How do you grip a surface where aromatic rings and greasy side chains sit among charged groups and exposed backbone? That is the problem posed by this loop-rich site on Streptomyces hypoxanthine-guanine phosphoribosyltransferase. All structures and binding outcomes here are computed predictions, not measurements.

The target: MKTDGKLGDVLFTSAQIRSRVQELGAHITRDYAGKELTLIGVLKGGAMFAADLARAVRLPVSLEWIRLSTYADGAVAGEVRRKGVDLDADLCGRHVLLVEDLIDSGLTLAWLRDHLAAFGPASVESCVLMRMHKEDRIENRPVPRYVGFEVPSATWVAGYGIDYADRHRNLPDIHEYQLPAIAA

The starting design, a 66-residue helical minibinder: MSIDLALLNRQELHNKILEAVENGLTIEEAEEFLKELARRVEDGSEAMKEVYEQMKAAYEKLKAKQ

Here is the predicted structure of the unmutated complex.
């Protein structure tokens, strides 16, 4: 017997997301004026957000992608490059902004910041579409420089690049999502 | 602890657990999942509290069958 997850009510409409992305883009434009900026979108959940954000930033940007599961398996600079993400000399001296769909504890972003440091960037910051931050109590975790939306800690979501089991990723809105139960 | 589980976002971890249960969860898998879930709950993850309790119940059922 199988249990399926259930798509719930709209949490953020596509119009609300677009408006927030434009605000974030304007802030990034001001903060990085005169700097060599590289956006790194975290695949796959961050892809739609990163693409929209890149078009909202009114600066020349380099747009790069990282797939974290591939990165973790070979987590040295050369391994990342060999797995289809070109992070070589383009990061040296550049200002990096990691772009992610949601953050829980921040451990993933902390891990990425530590690993990307080996590439010699001038700075590494992060922009997250959603923060489930109020449940997190890790004292030394990195704090995202930009946060799109704050979301209640127990909320599960789908849409706008965010999936459950590779479903709902293409929905234009972000919905609440009810997970399948884990049953014996 | 496996760093692979720690780098999964909440929904990836939940789906991995669900797949393991559907494919016949082993005691070793349950212990690995419980270790990571407990870490996240201890770090303040409210979302993982229910997942942790569900996995703990499944683990206890597996242990009872030994």
């Amino acid at each position: 017997m199988k249990t399926d997850g259930k798509l719930g009510d709209v949490l953020f409409t596509s119009a609300q997301i677009r408006s927030r992305v434009q605000e974030l883009g304007a802030h990034i434009t001001r903060d990085y004026a005169g700097k060599e900026l590289t956006l790194i979108g975290v695949l796959k959940g961050g892809a739609m957000f990163a693409a929209d954000l890149a078009r909202a930033v009114r600066l020349p940007v380099s747009l790069e992608w990282i797939r974290l599961s591939t990165y973790a398996d070979g987590a040295v600079a050369g391994e990342v490059r060999r797995k289809g993400v070109d992070l070589d000399a383009d990061l040296c001296g550049r200002h990096v902004l990691l772009v992610e769909d949601l953050i829980d504890s921040g451990l993933t972003l902390a891990w990425l910041r530590d690993h990307l440091a080996a590439f010699g960037p001038a700075s590494v910051e992060s922009c997250v579409l959603m923060r489930m931050h109020k449940e997190d109590r890790i004292e030394n975790r990195p704090v995202p420089r930009y946060v799109g939306f704050e979301v209640p800690s127990a909320t599960w979501v789908a849409g706008y690049g965010i999936d459950y089991a590779d479903r709902h990723r293409n929905l234009p809105d972000i919905h609440e999502y009810q997970l399948p139960a884990i049953a014996a | 602890m496996s760093i692979d589980l720690a780098l999964l976002n909440r929904q990836e971890l939940h789906n991995k657990i669900l797949e393991a249960v559907e494919n016949g969860l082993t005691i070793e898998e349950a212990e690995e999942f419980l270790k990571e879930l407990a870490r996240r709950v201890e770090d303040g993850s409210e979302a993982m509290k229910e997942v942790y309790e569900q996995m703990k119940a499944a683990y206890e059922k597996l242990k009872a069958k030994q």

## Round 1: D43->A and M55->L

Binder D43, in helix 2, grazes target R137 and I138, while M55, in helix 3, grazes target I182. With these changes, predicted recognition improves over the starting design.

A43 and binder R39 now rest against target L107, while L55 stays peripheral. Alanine plausibly suits that greasy neighbor better than aspartate, though neither change is tested alone. Both carry forward.

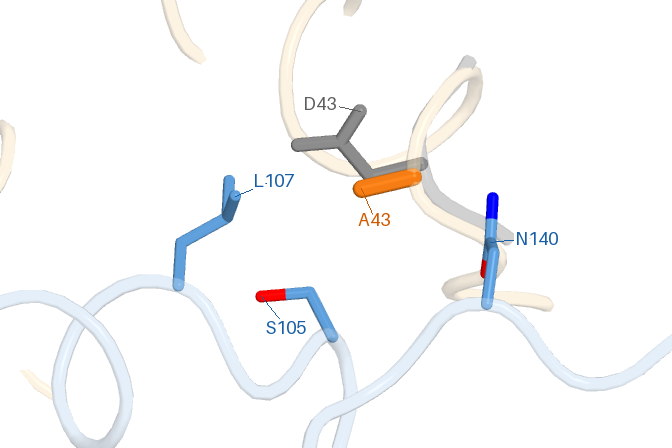
D43->A near target S105, L107 and N140, with the old side chain gray, the new one orange and target residues blue. The close-ups each come from a single predicted structure, whose polar contacts are dashed; the text goes by what most predictions agree on, which may be fewer bonds.

## Round 2: H14->W and L18->Y

In helix 1, H14 hydrogen-bonds to target Y164 and the backbone of P180, a residue binder L18 also touches. Compared with the best design so far, the pair is predicted to reduce affinity.

The new rings reach target W156 and A165, but the binder shifts and histidine's hydrogen bonds vanish. Extra bulk may not repay that loss.

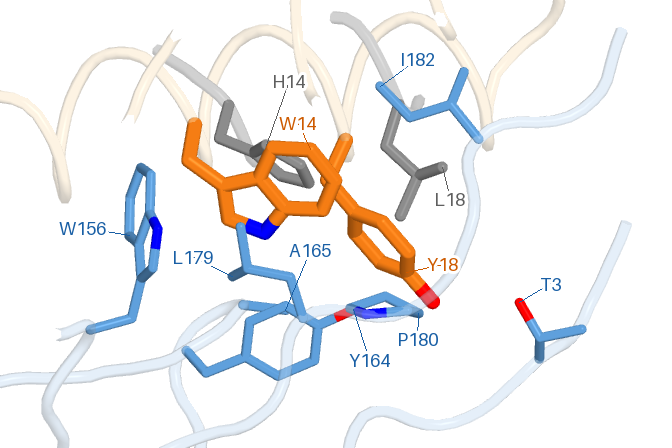
H14->W and L18->Y beside target W156, Y164, A165 and P180.

## Round 3: S2->R, I3->F and H14->W

Binder S2 and I3 have no lasting contacts, whereas H14 nestles among target Y164, L179, P180 and I182. Set against the best design so far, modelled binding is far inferior.

R2 stays free and F3 skims target Y71. W14 again lacks histidine's hydrogen bonds, but the contacts don't explain the larger drop.

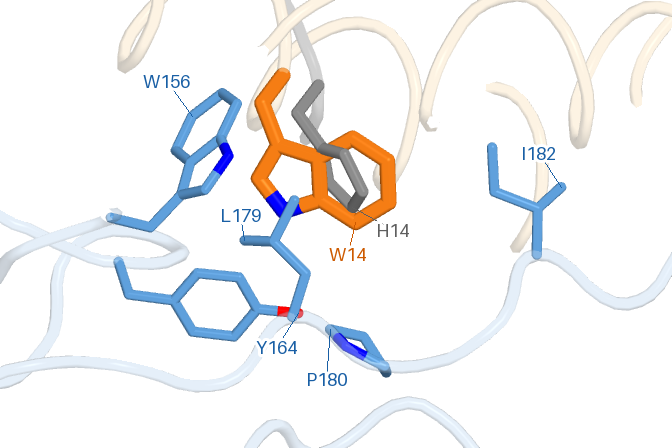
H14->W among target W156, Y164, L179, P180 and I182.

## Round 4: S2->K and A47->E

Binder S2 is free, and A47, in helix 3, lies against target W156. Versus the best design so far, this variant is expected to bind worse.

K2 brushes target A72. E47 gains a salt bridge to target K134 but approaches the negative D104, and contacts with target L107 disappear. Repulsion may outweigh the new attraction.

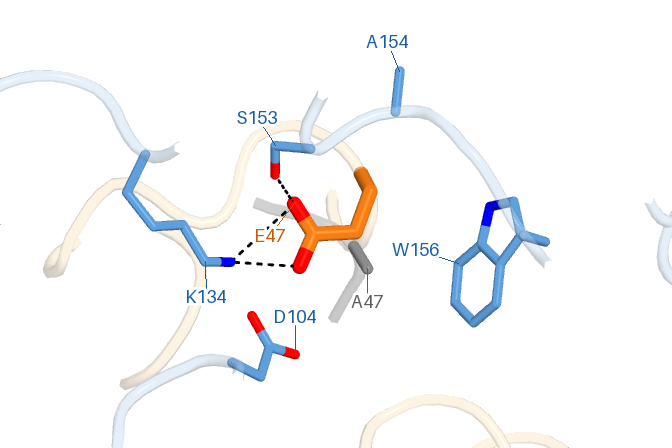
A47->E near target D104, K134 and W156.

## Round 5: R10->N and Q54->E

R10, in helix 1, forms a salt bridge with target D104 and touches M132 and W156; binder Q54 hydrogen-bonds to target I182's backbone. According to the prediction, these changes make the binder worse at holding the target.

E54 keeps glutamine's contacts. N10 hydrogen-bonds to target D104 but loses M132, and the binder shifts. Asparagine may be too short.

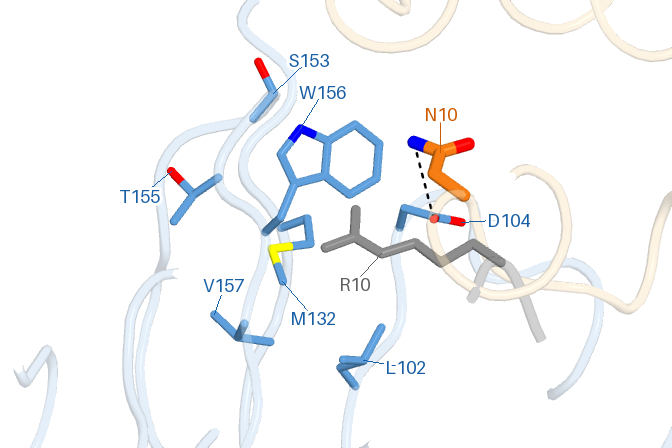
R10->N near target D104, M132 and W156.

## Round 6: S2->T and A43->R

Binder S2 has no regular partner, while A43 leans on target L107. With these changes, the modelled complex weakens greatly.

T2 remains free and R43 hardly meets target L107. The binder moves, breaking R10's salt bridge to target D104, which suggests that position 43 accommodates a long, charged side chain poorly.

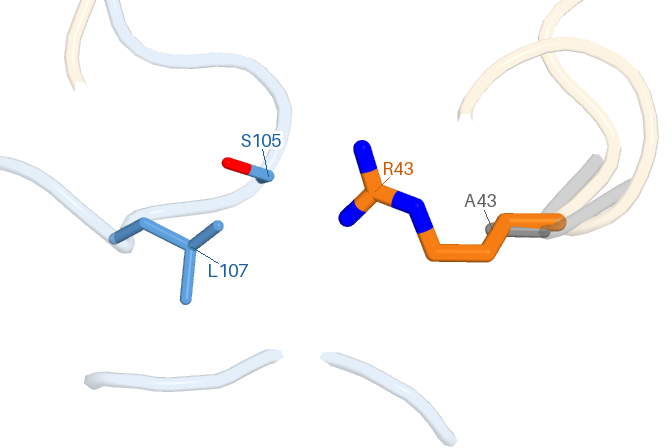
A43->R beside target S105 and L107.

## Round 7: E42->D

E42, in helix 2, makes no sustained target contact. In this variant, predicted recognition is about equal to that of the best design so far.

D42 is just as detached, so shortening the acid probably matters little. E42 stays.

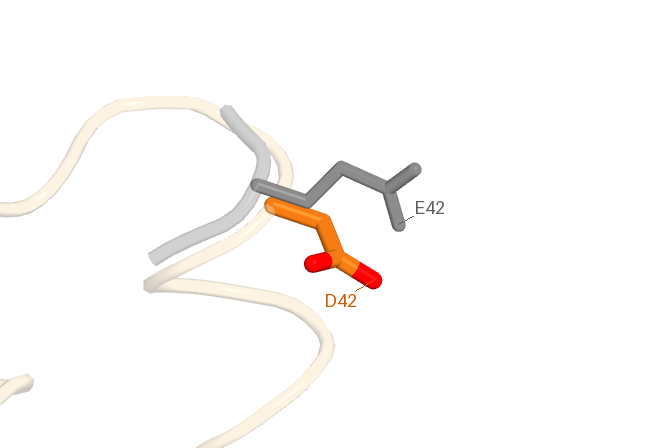
E42->D, with no target residue close enough to draw.

## Round 8: R10->Y and H14->S

Binder R10 pairs with target D104, and H14 sits between target Y164 and the 179–182 loop. Compared with the best design so far, these changes are predicted to lower affinity.

Y10 keeps arginine's packing without its salt bridge. S14 hydrogen-bonds to target W156 but abandons histidine's contacts, and the binder shifts. The vacated space may hurt, though the effects cannot be separated.

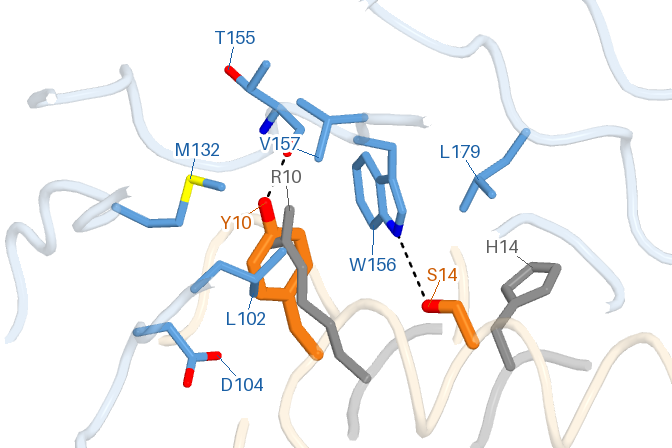
R10->Y and H14->S near target D104, M132, W156 and L179.

## Round 9: Q11->N

Q11, in helix 1, touches target W156 and Y164 and hydrogen-bonds to the backbone of V157 and D163. Set against the best design so far, the variant's computed binding is superior.

N11 keeps those bonds, while binder H14 takes up contact with target W156. A shorter amide has less flexibility to lose on binding, which may explain the gain. N11 carries forward.

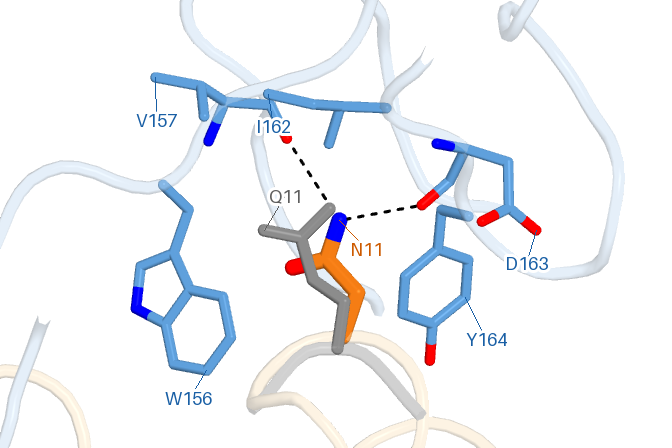
Q11->N beside target W156, V157, D163 and Y164.

## Round 10: L7->F, N15->A and M48->F

Binder L7 touches target A72 and W111, N15 meets target Y164 and A165, and M48 meets target W156. Versus the best design so far, the trio is predicted to bind about equally well.

F7 trades target A72 for L68, A15 loses target A165, and F48 keeps its partner. Packing seems broadly equivalent, and none is adopted.

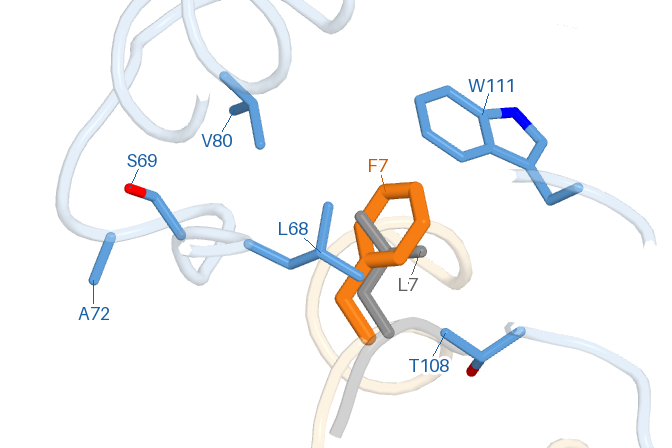
L7->F near target L68, A72 and W111.

## Round 11: A6->V, L18->V and E46->K

Binder A6 skims target T108, L18 touches target P180, and E46 hydrogen-bonds to target S153 near the like-charged E135. The prediction leaves the binder no better or worse at holding the target.

The valines preserve the old contacts. K46 swaps the hydrogen bond for a salt bridge to target E135, perhaps an even trade. None is kept.

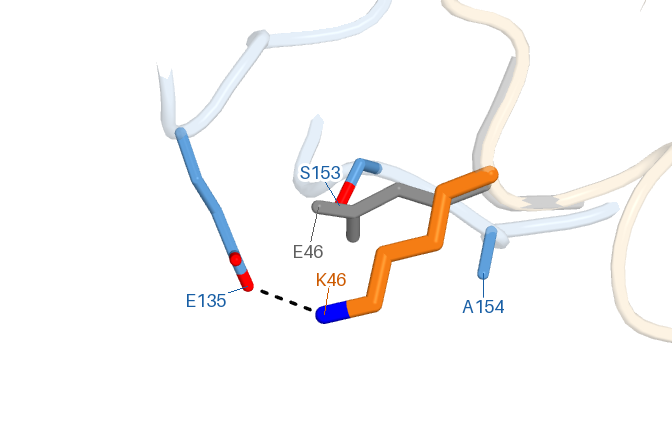
E46->K beside target E135, S153 and A154.

## Round 12: N11->H and I17->F

Binder N11 bonds to the target backbone at V157 and D163, and I17 rests on target I182. Owing to these changes, the predicted complex weakens sharply.

F17 keeps its partner, but H11 loses the bond to target D163, and binder H14 loses its bond to target P180. Either ring may disturb a close fit.

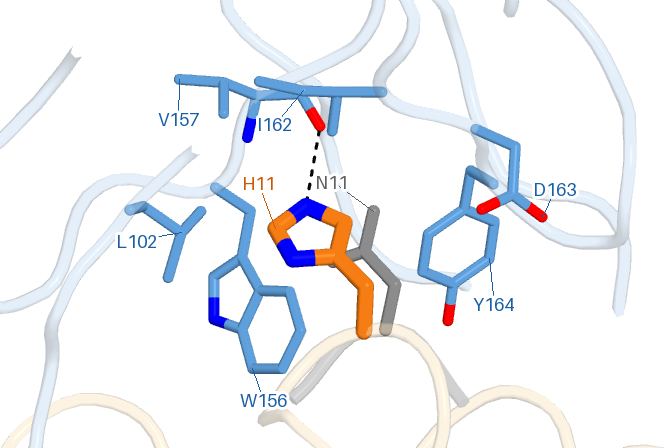
N11->H near target W156, V157, I162 and D163.

## Round 13: H14->W

Binder H14 touches target W156, Y164, L179, P180 and I182, hydrogen-bonding to Y164 and the P180 backbone. With this change alone, predicted recognition is poorer than in the best design so far.

W14 loses those bonds, and binder I17 parts from target I182. Histidine's compact, polar ring apparently fits better.

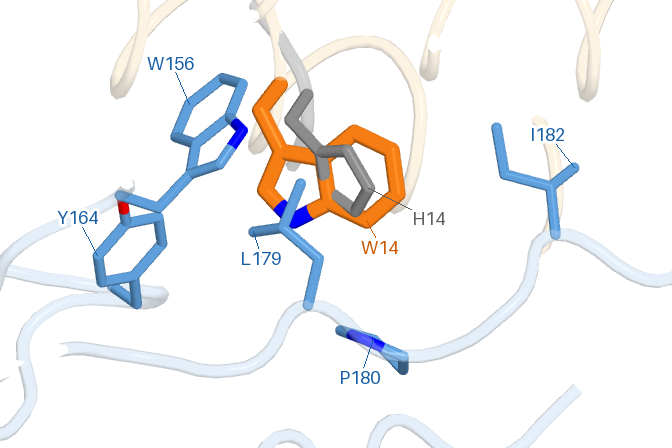
H14->W among target W156, Y164, L179, P180 and I182.

## Round 14: I3->E

I3, in the binder's opening loop, has no lasting target contact. Compared with the best design so far, the change is predicted to preserve affinity.

E3 finds no partner either, which likely explains the tie. I3 stays.

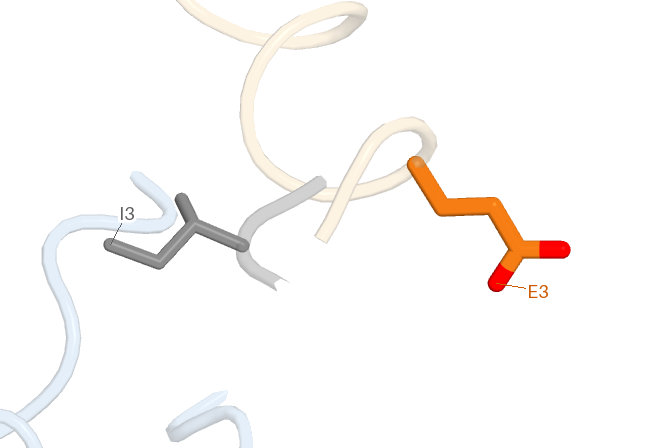
I3->E, with no target residue near enough to show.

## Round 15: R10->M, L18->V and A58->V

Binder R10 touches target L102 and W156, pairs with D104 and bonds to T155's backbone. Binder L18 and A58 meet target P180 and A184, respectively. Set against the best design so far, modelled binding is superior.

M10 gives up the polar bonds but lies against target D104, M132 and W156. V18 keeps its partner, and V58 adds target A183. Better nonpolar packing may repay the lost salt bridge, though no single change can claim the credit. All three carry forward.

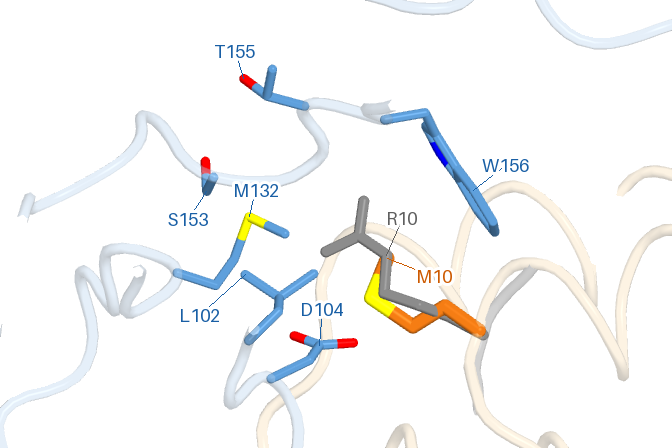
R10->M beside target D104, M132 and W156.

## Round 16: E22->Q

E22, in helix 1, only brushes target T3. With this change, the computed complex holds about as well as before.

Q22 brushes target K2 instead, probably too lightly to matter. E22 stays.

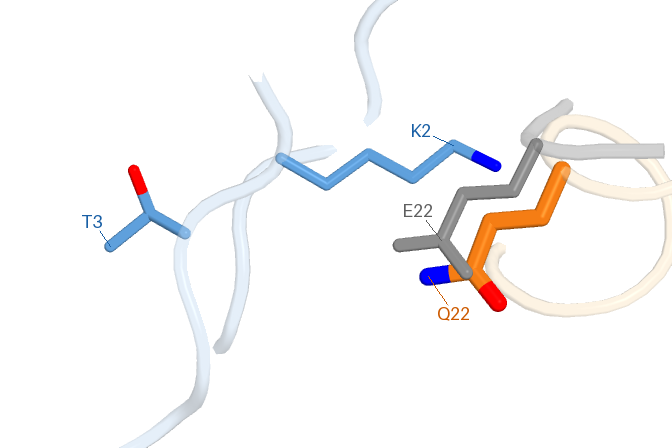
E22->Q near target K2 and T3.

## What this target wants

The best design overall comes from round 15 and is predicted to bind far better than the start. It carries R10->M, Q11->N, L18->V, D43->A, M55->L and A58->V.

Its sequence: MSIDLALLNMNELHNKIVEAVENGLTIEEAEEFLKELARRVEAGSEAMKEVYEQLKAVYEKLKAKQ

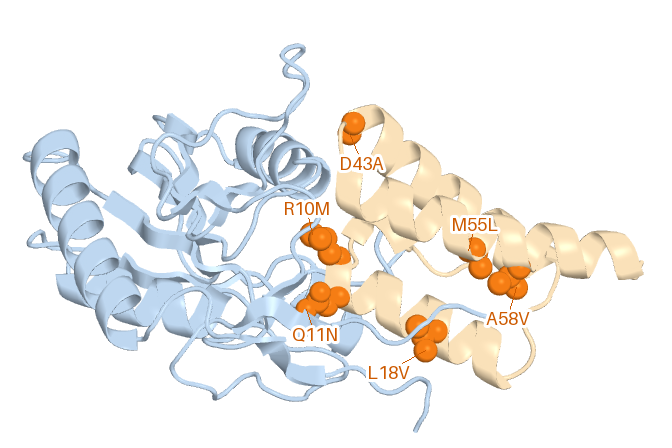
The final complex, with the target pale blue, the binder pale orange and side chains that differ from the start as orange spheres.

The predictions favor compact polar side chains at the heart of helix 1: asparagine at 11 for the target backbone at V157 and D163, and histidine at 14 for target Y164. Single changes support both choices.

Around them, the predictions favor nonpolar packing, on evidence from combined changes: methionine at 10 against target M132 and W156, alanine at 43 against target L107, and valine at 58 against the target's tail. Binder A47, M48 and V51 also surround target W156, while binder L7 covers target W111.

They disfavor tryptophan at binder position 14. Less certainly, since other changes came along, they argue against serine there, asparagine or tyrosine at 10, histidine at 11, charge at 43 and glutamate at 47.